Side-chain changes in an antibody Fv designed against a Listeria protein

The starting design is an antibody Fv that sits across strands and loops of a Listeria two component regulator three Y domain-containing protein, mainly through its heavy chain. All structures and outcomes here are computed rather than measured, so every effect on binding is a prediction.

Target: MKKRTKKKVEKLTELIQSVEVSLKGDFLQTKCQLSIRESKSNYSFAYYVYKTGKTEAIAKSTYTDQDTHKVKLTEGGEYRVKVFVMQNDNQEVKTRTSLPIRKTQIVDI

Starting design: VH: QVQLVQSGAEVKKPGSSVKVSCKASGGSFSSSLIHWVRQAPGQGLEWIGRIIVFNGVTNYNQKFKGRATITADKSTSTAYMELSSLRSEDTAVYYCARLELLPETYKDYWGQGTLVTVSS VL: QIQLTQSPSSLSASVGDRVTITCSASSSIRYIYWYQQKPGKAPKAWIYYTSNLHSGVPSRFSGSGSGTDYTLTISSLQPEDFATYYCQQYYSLPLTFGGGTKVEIK

A model of the two together, with the target as the first chain:
Amino acid sequence: MKKRTKKKVEKLTELIQSVEVSLKGDFLQTKCQLSIRESKSNYSFAYYVYKTGKTEAIAKSTYTDQDTHKVKLTEGGEYRVKVFVMQNDNQEVKTRTSLPIRKTQIVDI
Amino acid sequence: QVQLVQSGAEVKKPGSSVKVSCKASGGSFSSSLIHWVRQAPGQGLEWIGRIIVFNGVTNYNQKFKGRATITADKSTSTAYMELSSLRSEDTAVYYCARLELLPETYKDYWGQGTLVTVSS
Amino acid sequence: QIQLTQSPSSLSASVGDRVTITCSASSSIRYIYWYQQKPGKAPKAWIYYTSNLHSGVPSRFSGSGSGTDYTLTISSLQPEDFATYYCQQYYSLPLTFGGGTKVEIK
């Protein structure tokens, strides 16, 4: 019968299940969840933080074994986190960007 | 500037061991993948193994059958490769190579090499 | 284990010549890496991810290919380009190198 669509096949093989962001005070926290079939010990993680309206990341990390990331935000605005997940054996990289999160900051005066 | 400086040449007898050091400067050593590669006289390049510095994970070429041991010392920014049960065919220049683990960047640097001569 | 076969093993060329070196993998890989080595010196990283030049590599160098077949091309050979060139794969461990291509002055 008909072959599965390219989109459906890609979803079944996706390495990065989710990139979840939250705020605790001024700190933007990120958790990267890999597919249930994957062991995180085979991977390394890096995080780029983007503020809406800017083309350059406002914070960049190196690769580590941490599937979490934390950074202090100094301005109000809307942010997203792009995760880079590198396979340790061959250095192939997959990326996924979080949904946006808004930091509210009360401006005095 | 990133730089890798290896220990000096060594002359060894068959059956002994050698430990080659590779000291890194510049960049972040913890964010490195260190490869060890050798080259016998007049021959091509042969991979021995590697270490991912921040987590200590190693992988080895099975050809060496547990004779090779790769370690890293973050406090001195130095990687080591030890080869045991040396044979005359282990005579080669031994290189360390450093791959910096940064997103959207690929930086690959090599040490100057260490000649290990195994002779009876 | 993925074997890489370079061709030719050596070649003679004149300054200004266009030079093409091939690297064939025994099974499909995703990327090839190239190194330049001069006598008595360590290899230098030259091309990564098949086609990206490392910092300081002249634009007369290029890389291409996919699957099992890859090439390194020098559009106009210069005196400093006489060296041995190695391809390398990192798709599957163990990491393997091609046998090398020695580029000599004619």

Numbering is sequential along each chain. In CDR-H3, heavy-chain P103 rests against target A46, Y48, Y63 and F84, while heavy-chain L101 meets target Y63 and M86. In CDR-H2, heavy-chain F54 covers target S44 and Y63 to D65, and heavy-chain R50 engages target N88 and D89. The light chain reaches target D89, Q91 and E92. Each mutant is built on and compared with the reference, the best design so far.

The heavy-chain N55R mutant is predicted to perform better than the starting design. The CDR-H2 asparagine only grazes target D65 and N88, whereas arginine lies against D65 and hydrogen-bonds to the target backbone at S41 and Y43. Its length probably brings hydrogen-bond donors to carbonyls that asparagine cannot reach. This mutant becomes the reference.

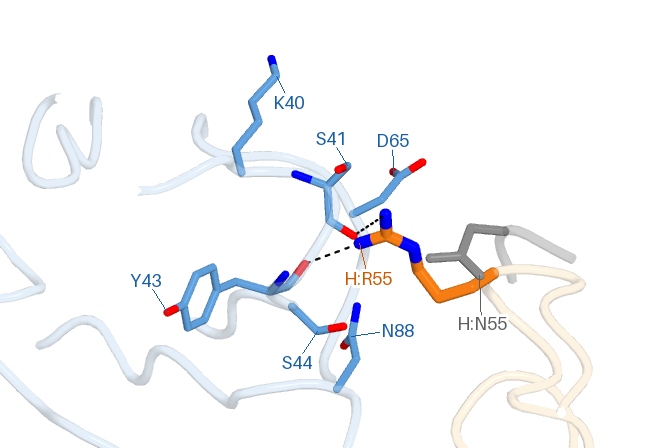
Heavy-chain N55R near target S41, Y43 and D65, with the old side chain gray, the new one orange and target residues blue. The close-ups each come from a single predicted structure, whose polar contacts are dashed; the text goes by what most predictions agree on, which may be fewer bonds.

With heavy-chain L101M, predicted affinity is lowered. In the reference, leucine contacts target M86; methionine keeps that contact and adds packing and a backbone hydrogen bond with target Y63. These gains do not explain the decline, though ordering a more flexible side chain may carry a cost.

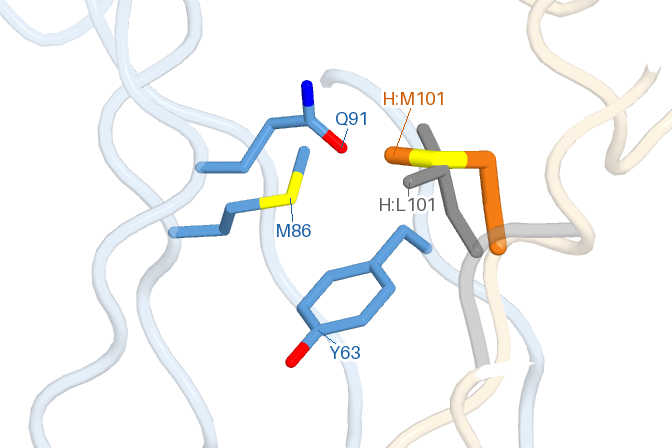
Heavy-chain L101M beside target Y63, M86 and Q91.

Together, heavy-chain R50H and F54Y are predicted to destabilize the complex greatly. The arginine forms a salt bridge with target D89 and bonds to the N88 backbone, while the phenylalanine covers target S44, Y63 and T64. The mutant cannot be placed reliably, so its contacts are unknown. Histidine's shorter reach or tyrosine's added hydroxyl could be responsible.

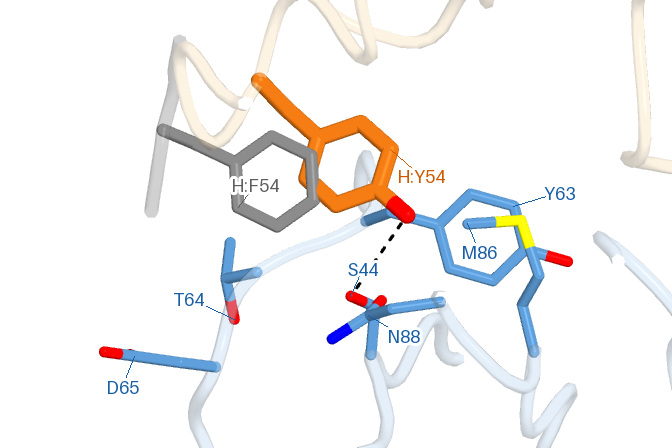
Heavy-chain F54Y with target S44, Y63 and T64.

The mutant carrying heavy-chain P103M and E104M is expected to perform far worse than the reference. Methionine 103 retains target Y48 and F84 but loses A46, Y63 and the hydrogen bond to Y48. Methionine 104 trades target F84 and a salt bridge with K82 for V93 and T95. Two flexible side chains may fit this aromatic patch poorly.

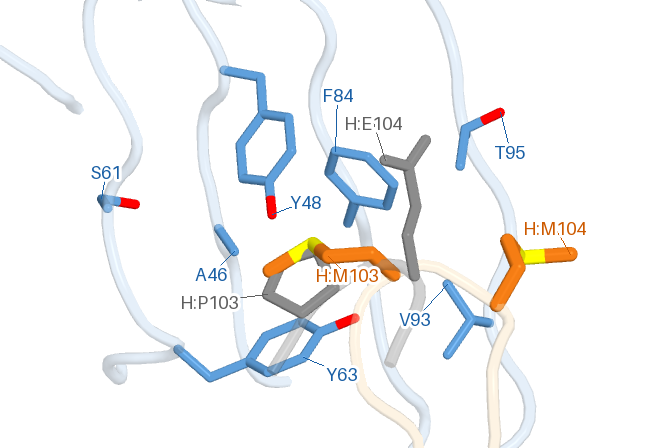
Heavy-chain P103M and E104M among target Y48, F84, V93 and T95.

Consider heavy-chain P103K, for which predicted affinity is about unchanged. Lysine gives up proline's packing and only brushes target F84 and V93. The pose shifts, losing salt bridges to target K82 and D89, but heavy-chain S31 and H35 gain hydrogen bonds to the target Y63 backbone and Q91, respectively, which may compensate. The reference keeps proline.

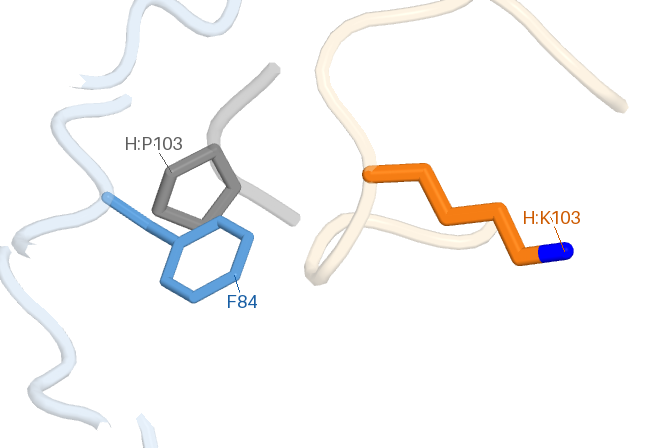
Heavy-chain P103K near target F84, with the old binder laid onto the new pose.

Combining heavy-chain L33R and R55Y destabilizes the modelled complex. In CDR-H1, position 33 exchanges packing against target Q91 for hydrogen bonds to S44 and N88. Tyrosine 55 still bonds to the target backbone, now at K40 and Y43. However, heavy-chain F54 loses target S44 and Y63, suggesting that the new polar contacts come at the expense of neighbouring packing.

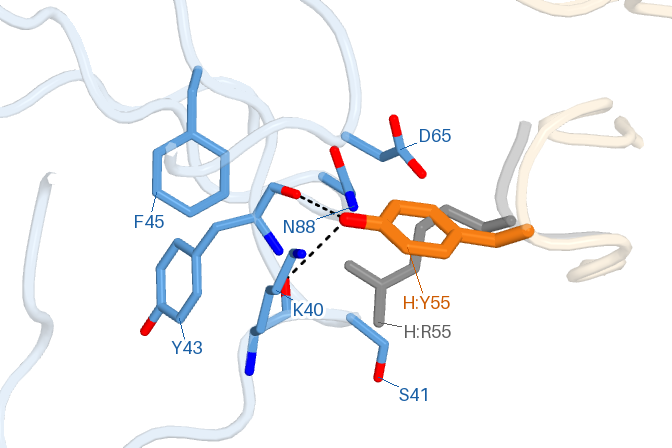
Heavy-chain R55Y near target K40, Y43 and D65, with the old binder laid onto the new pose.

Heavy-chain L101A with light-chain Y90T is predicted to perform worse than the reference. Alanine loses leucine's contact with target M86, while threonine in CDR-L3 preserves contact with target Q91. The salt bridge from heavy-chain R50 to target D89 also disappears. Lost hydrophobic packing is a plausible cause, but neither change is isolated.

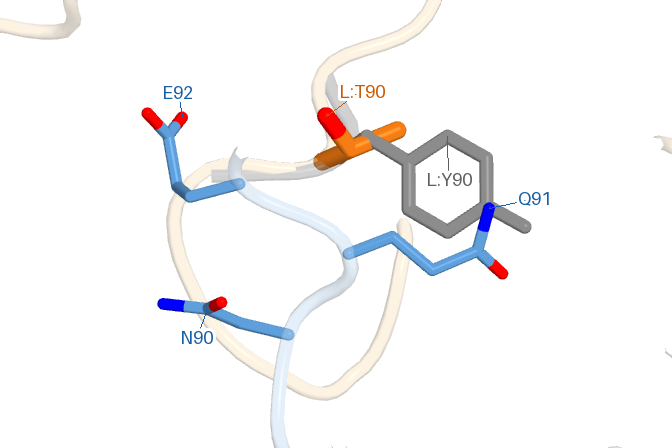
Light-chain Y90T near target N90, Q91 and E92, with the old binder superposed on the new pose.

For heavy-chain L101V with light-chain R30L, computed affinity falls sharply. In the reference, these positions touch target M86 and E92, respectively. Valine shortens the first side chain, and leucine removes a positive charge beside an acidic residue, but without a dependable pose the cause remains uncertain.

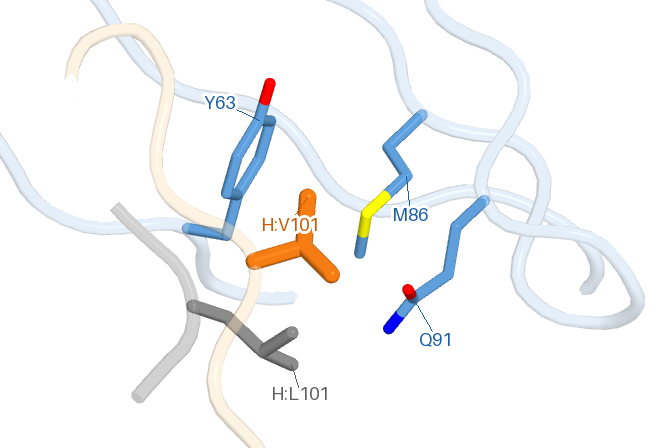
Heavy-chain L101V with target Y63, M86 and Q91.

Heavy-chain S31N and light-chain L93A together are predicted to stabilize the complex. Asparagine in CDR-H1 rests on target T62 as serine does, and alanine in CDR-L3 drops a marginal contact with target D89. Heavy-chain R55 gains a hydrogen bond to target S44, so the benefit may be indirect. Both changes are carried forward.

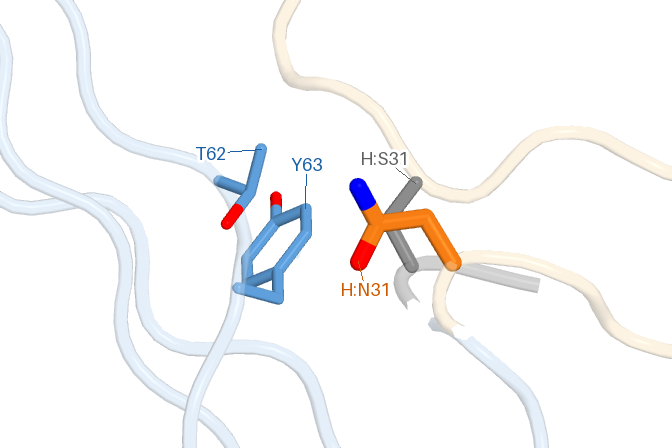
Heavy-chain S31N beside target T62 and Y63.

The heavy-chain E104L mutant is expected to perform on par with the reference. Leucine forfeits the salt bridge with target K82, keeps F84 and adds Y48. Hydrophobic contact with these rings appears to offset the lost charge pair. Glutamate is retained.

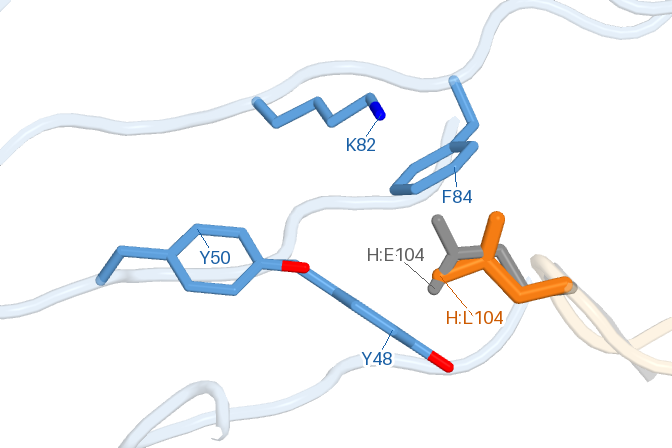
Heavy-chain E104L among target Y48, K82 and F84.

With heavy-chain L33H and R55I, predicted affinity is greatly lowered. Histidine loses the packing against target Q91 and only skims M86 and N88. Isoleucine still meets target D65, but its side chain cannot make arginine's hydrogen bonds to S41, Y43 and S44. Both losses may contribute.

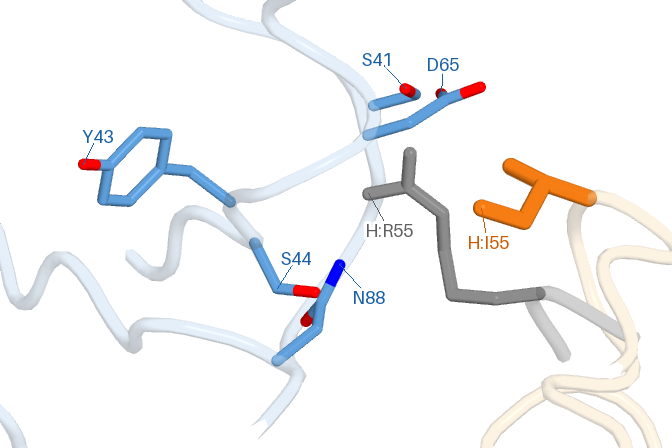
Heavy-chain R55I near target S41, Y43, S44 and D65.

Heavy-chain L101V alone strongly destabilizes the modelled complex. Valine leaves target M86 and merely grazes Y63, while the heavy-chain R55 bond to target S44 and the heavy-chain E104 bridge to target K82 are lost. Since methionine also fares worse, this site seems to favor leucine's particular length and branching.

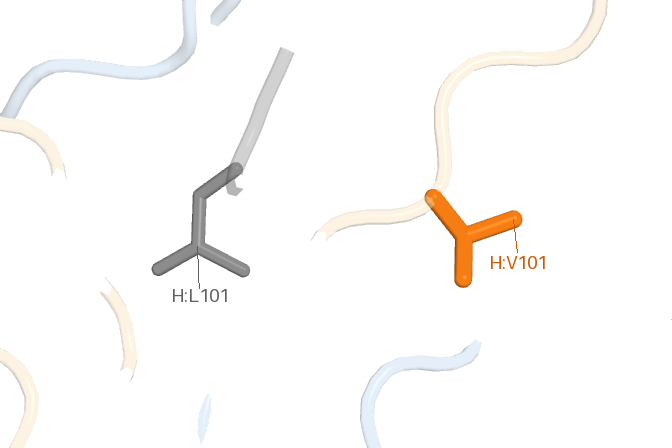
Heavy-chain L101V, with the old binder laid onto the new pose.

The mutant with light-chain Y31R and Y90R is predicted to outperform the reference. Position 31, in CDR-L1, goes from no stable contact to a faint one with target E92. Position 90 gives up packing against target N90 and Q91 and only brushes N90. These contacts do not explain the gain, although added positive charge may suit the acidic target D89 and E92. Both arginines enter the reference.

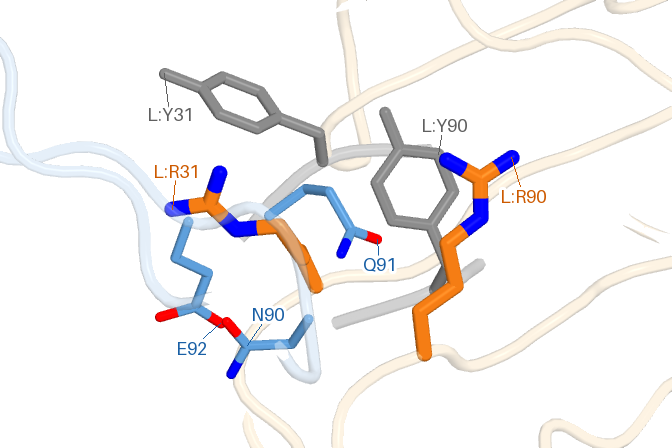
Light-chain Y31R and Y90R near target N90, Q91 and E92.

Consider heavy-chain L33A with R55N, for which predicted affinity drops steeply. Alanine scarcely reaches target Q91, and asparagine loses the hydrogen bonds to target S41, Y43 and S44 along with the D65 packing. This agrees with arginine's earlier advantage over asparagine, though the share due to alanine is unknown.

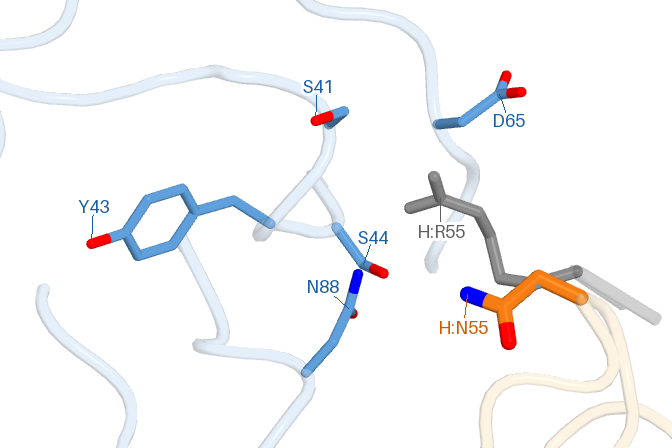
Heavy-chain R55N with target S41, Y43, S44 and D65.

Heavy-chain K107S leaves the predicted stability of the complex essentially unchanged. Neither residue at this CDR-H3 position makes lasting contact with the target, which probably explains the tolerance. The change is not kept.

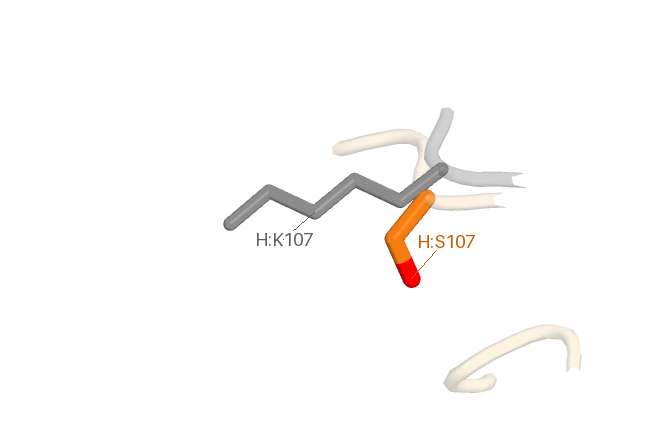
Heavy-chain K107S, with no target residue close enough to draw.

Heavy-chain V57I with light-chain R30N is predicted to perform better than the reference. Isoleucine, one carbon larger, extends from CDR-H2 to target N88, where valine has no stable contact. Asparagine replaces a salt bridge to target E92 with a hydrogen bond, and heavy-chain R50 loses its bridge to target D89. The new contacts may outweigh those losses, but neither change can be credited alone. Both are kept.

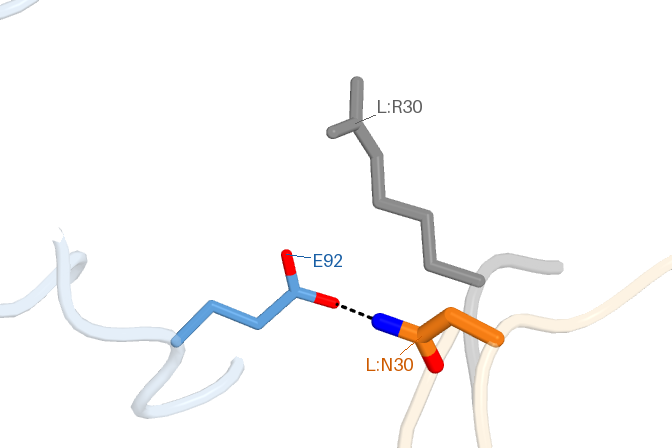
Light-chain R30N beside target E92.

This mutant is the best design overall, with a confidently modelled interface and far better predicted binding than the start. It carries heavy-chain S31N, N55R and V57I and light-chain R30N, Y31R, Y90R and L93A.

Final design: VH: QVQLVQSGAEVKKPGSSVKVSCKASGGSFSNSLIHWVRQAPGQGLEWIGRIIVFRGITNYNQKFKGRATITADKSTSTAYMELSSLRSEDTAVYYCARLELLPETYKDYWGQGTLVTVSS VL: QIQLTQSPSSLSASVGDRVTITCSASSSINRIYWYQQKPGKAPKAWIYYTSNLHSGVPSRFSGSGSGTDYTLTISSLQPEDFATYYCQQRYSAPLTFGGGTKVEIK

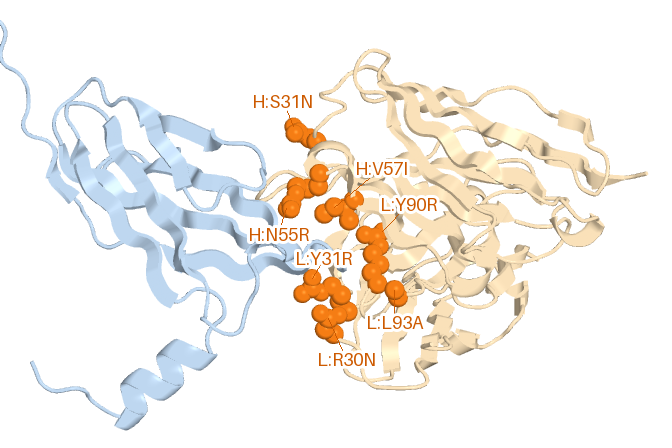
The final complex, with the target pale blue, the binder pale orange and side chains that differ from the start as orange spheres.

The predictions favor an interface carried by CDR-H2 and CDR-H3. The clearest preferences are for arginine at heavy-chain 55, a long hydrogen-bond donor reaching target S41, Y43 and S44, and leucine at heavy-chain 101, against target M86. Heavy-chain P103 and E104 cover the aromatic patch around target Y48 and F84, although lysine at 103 or leucine at 104 is tolerated singly. Paired changes give less direct support for hydrophobic heavy-chain L33, F54 and I57 against target Q91, Y63 and N88, respectively, for heavy-chain R50 beside target D89, and for polar or basic light-chain residues near target E92. The predictions disfavor valine or methionine at heavy-chain 101, methionines at both 103 and 104, heavy-chain R50H with F54Y, and replacing heavy-chain L33 and R55 together.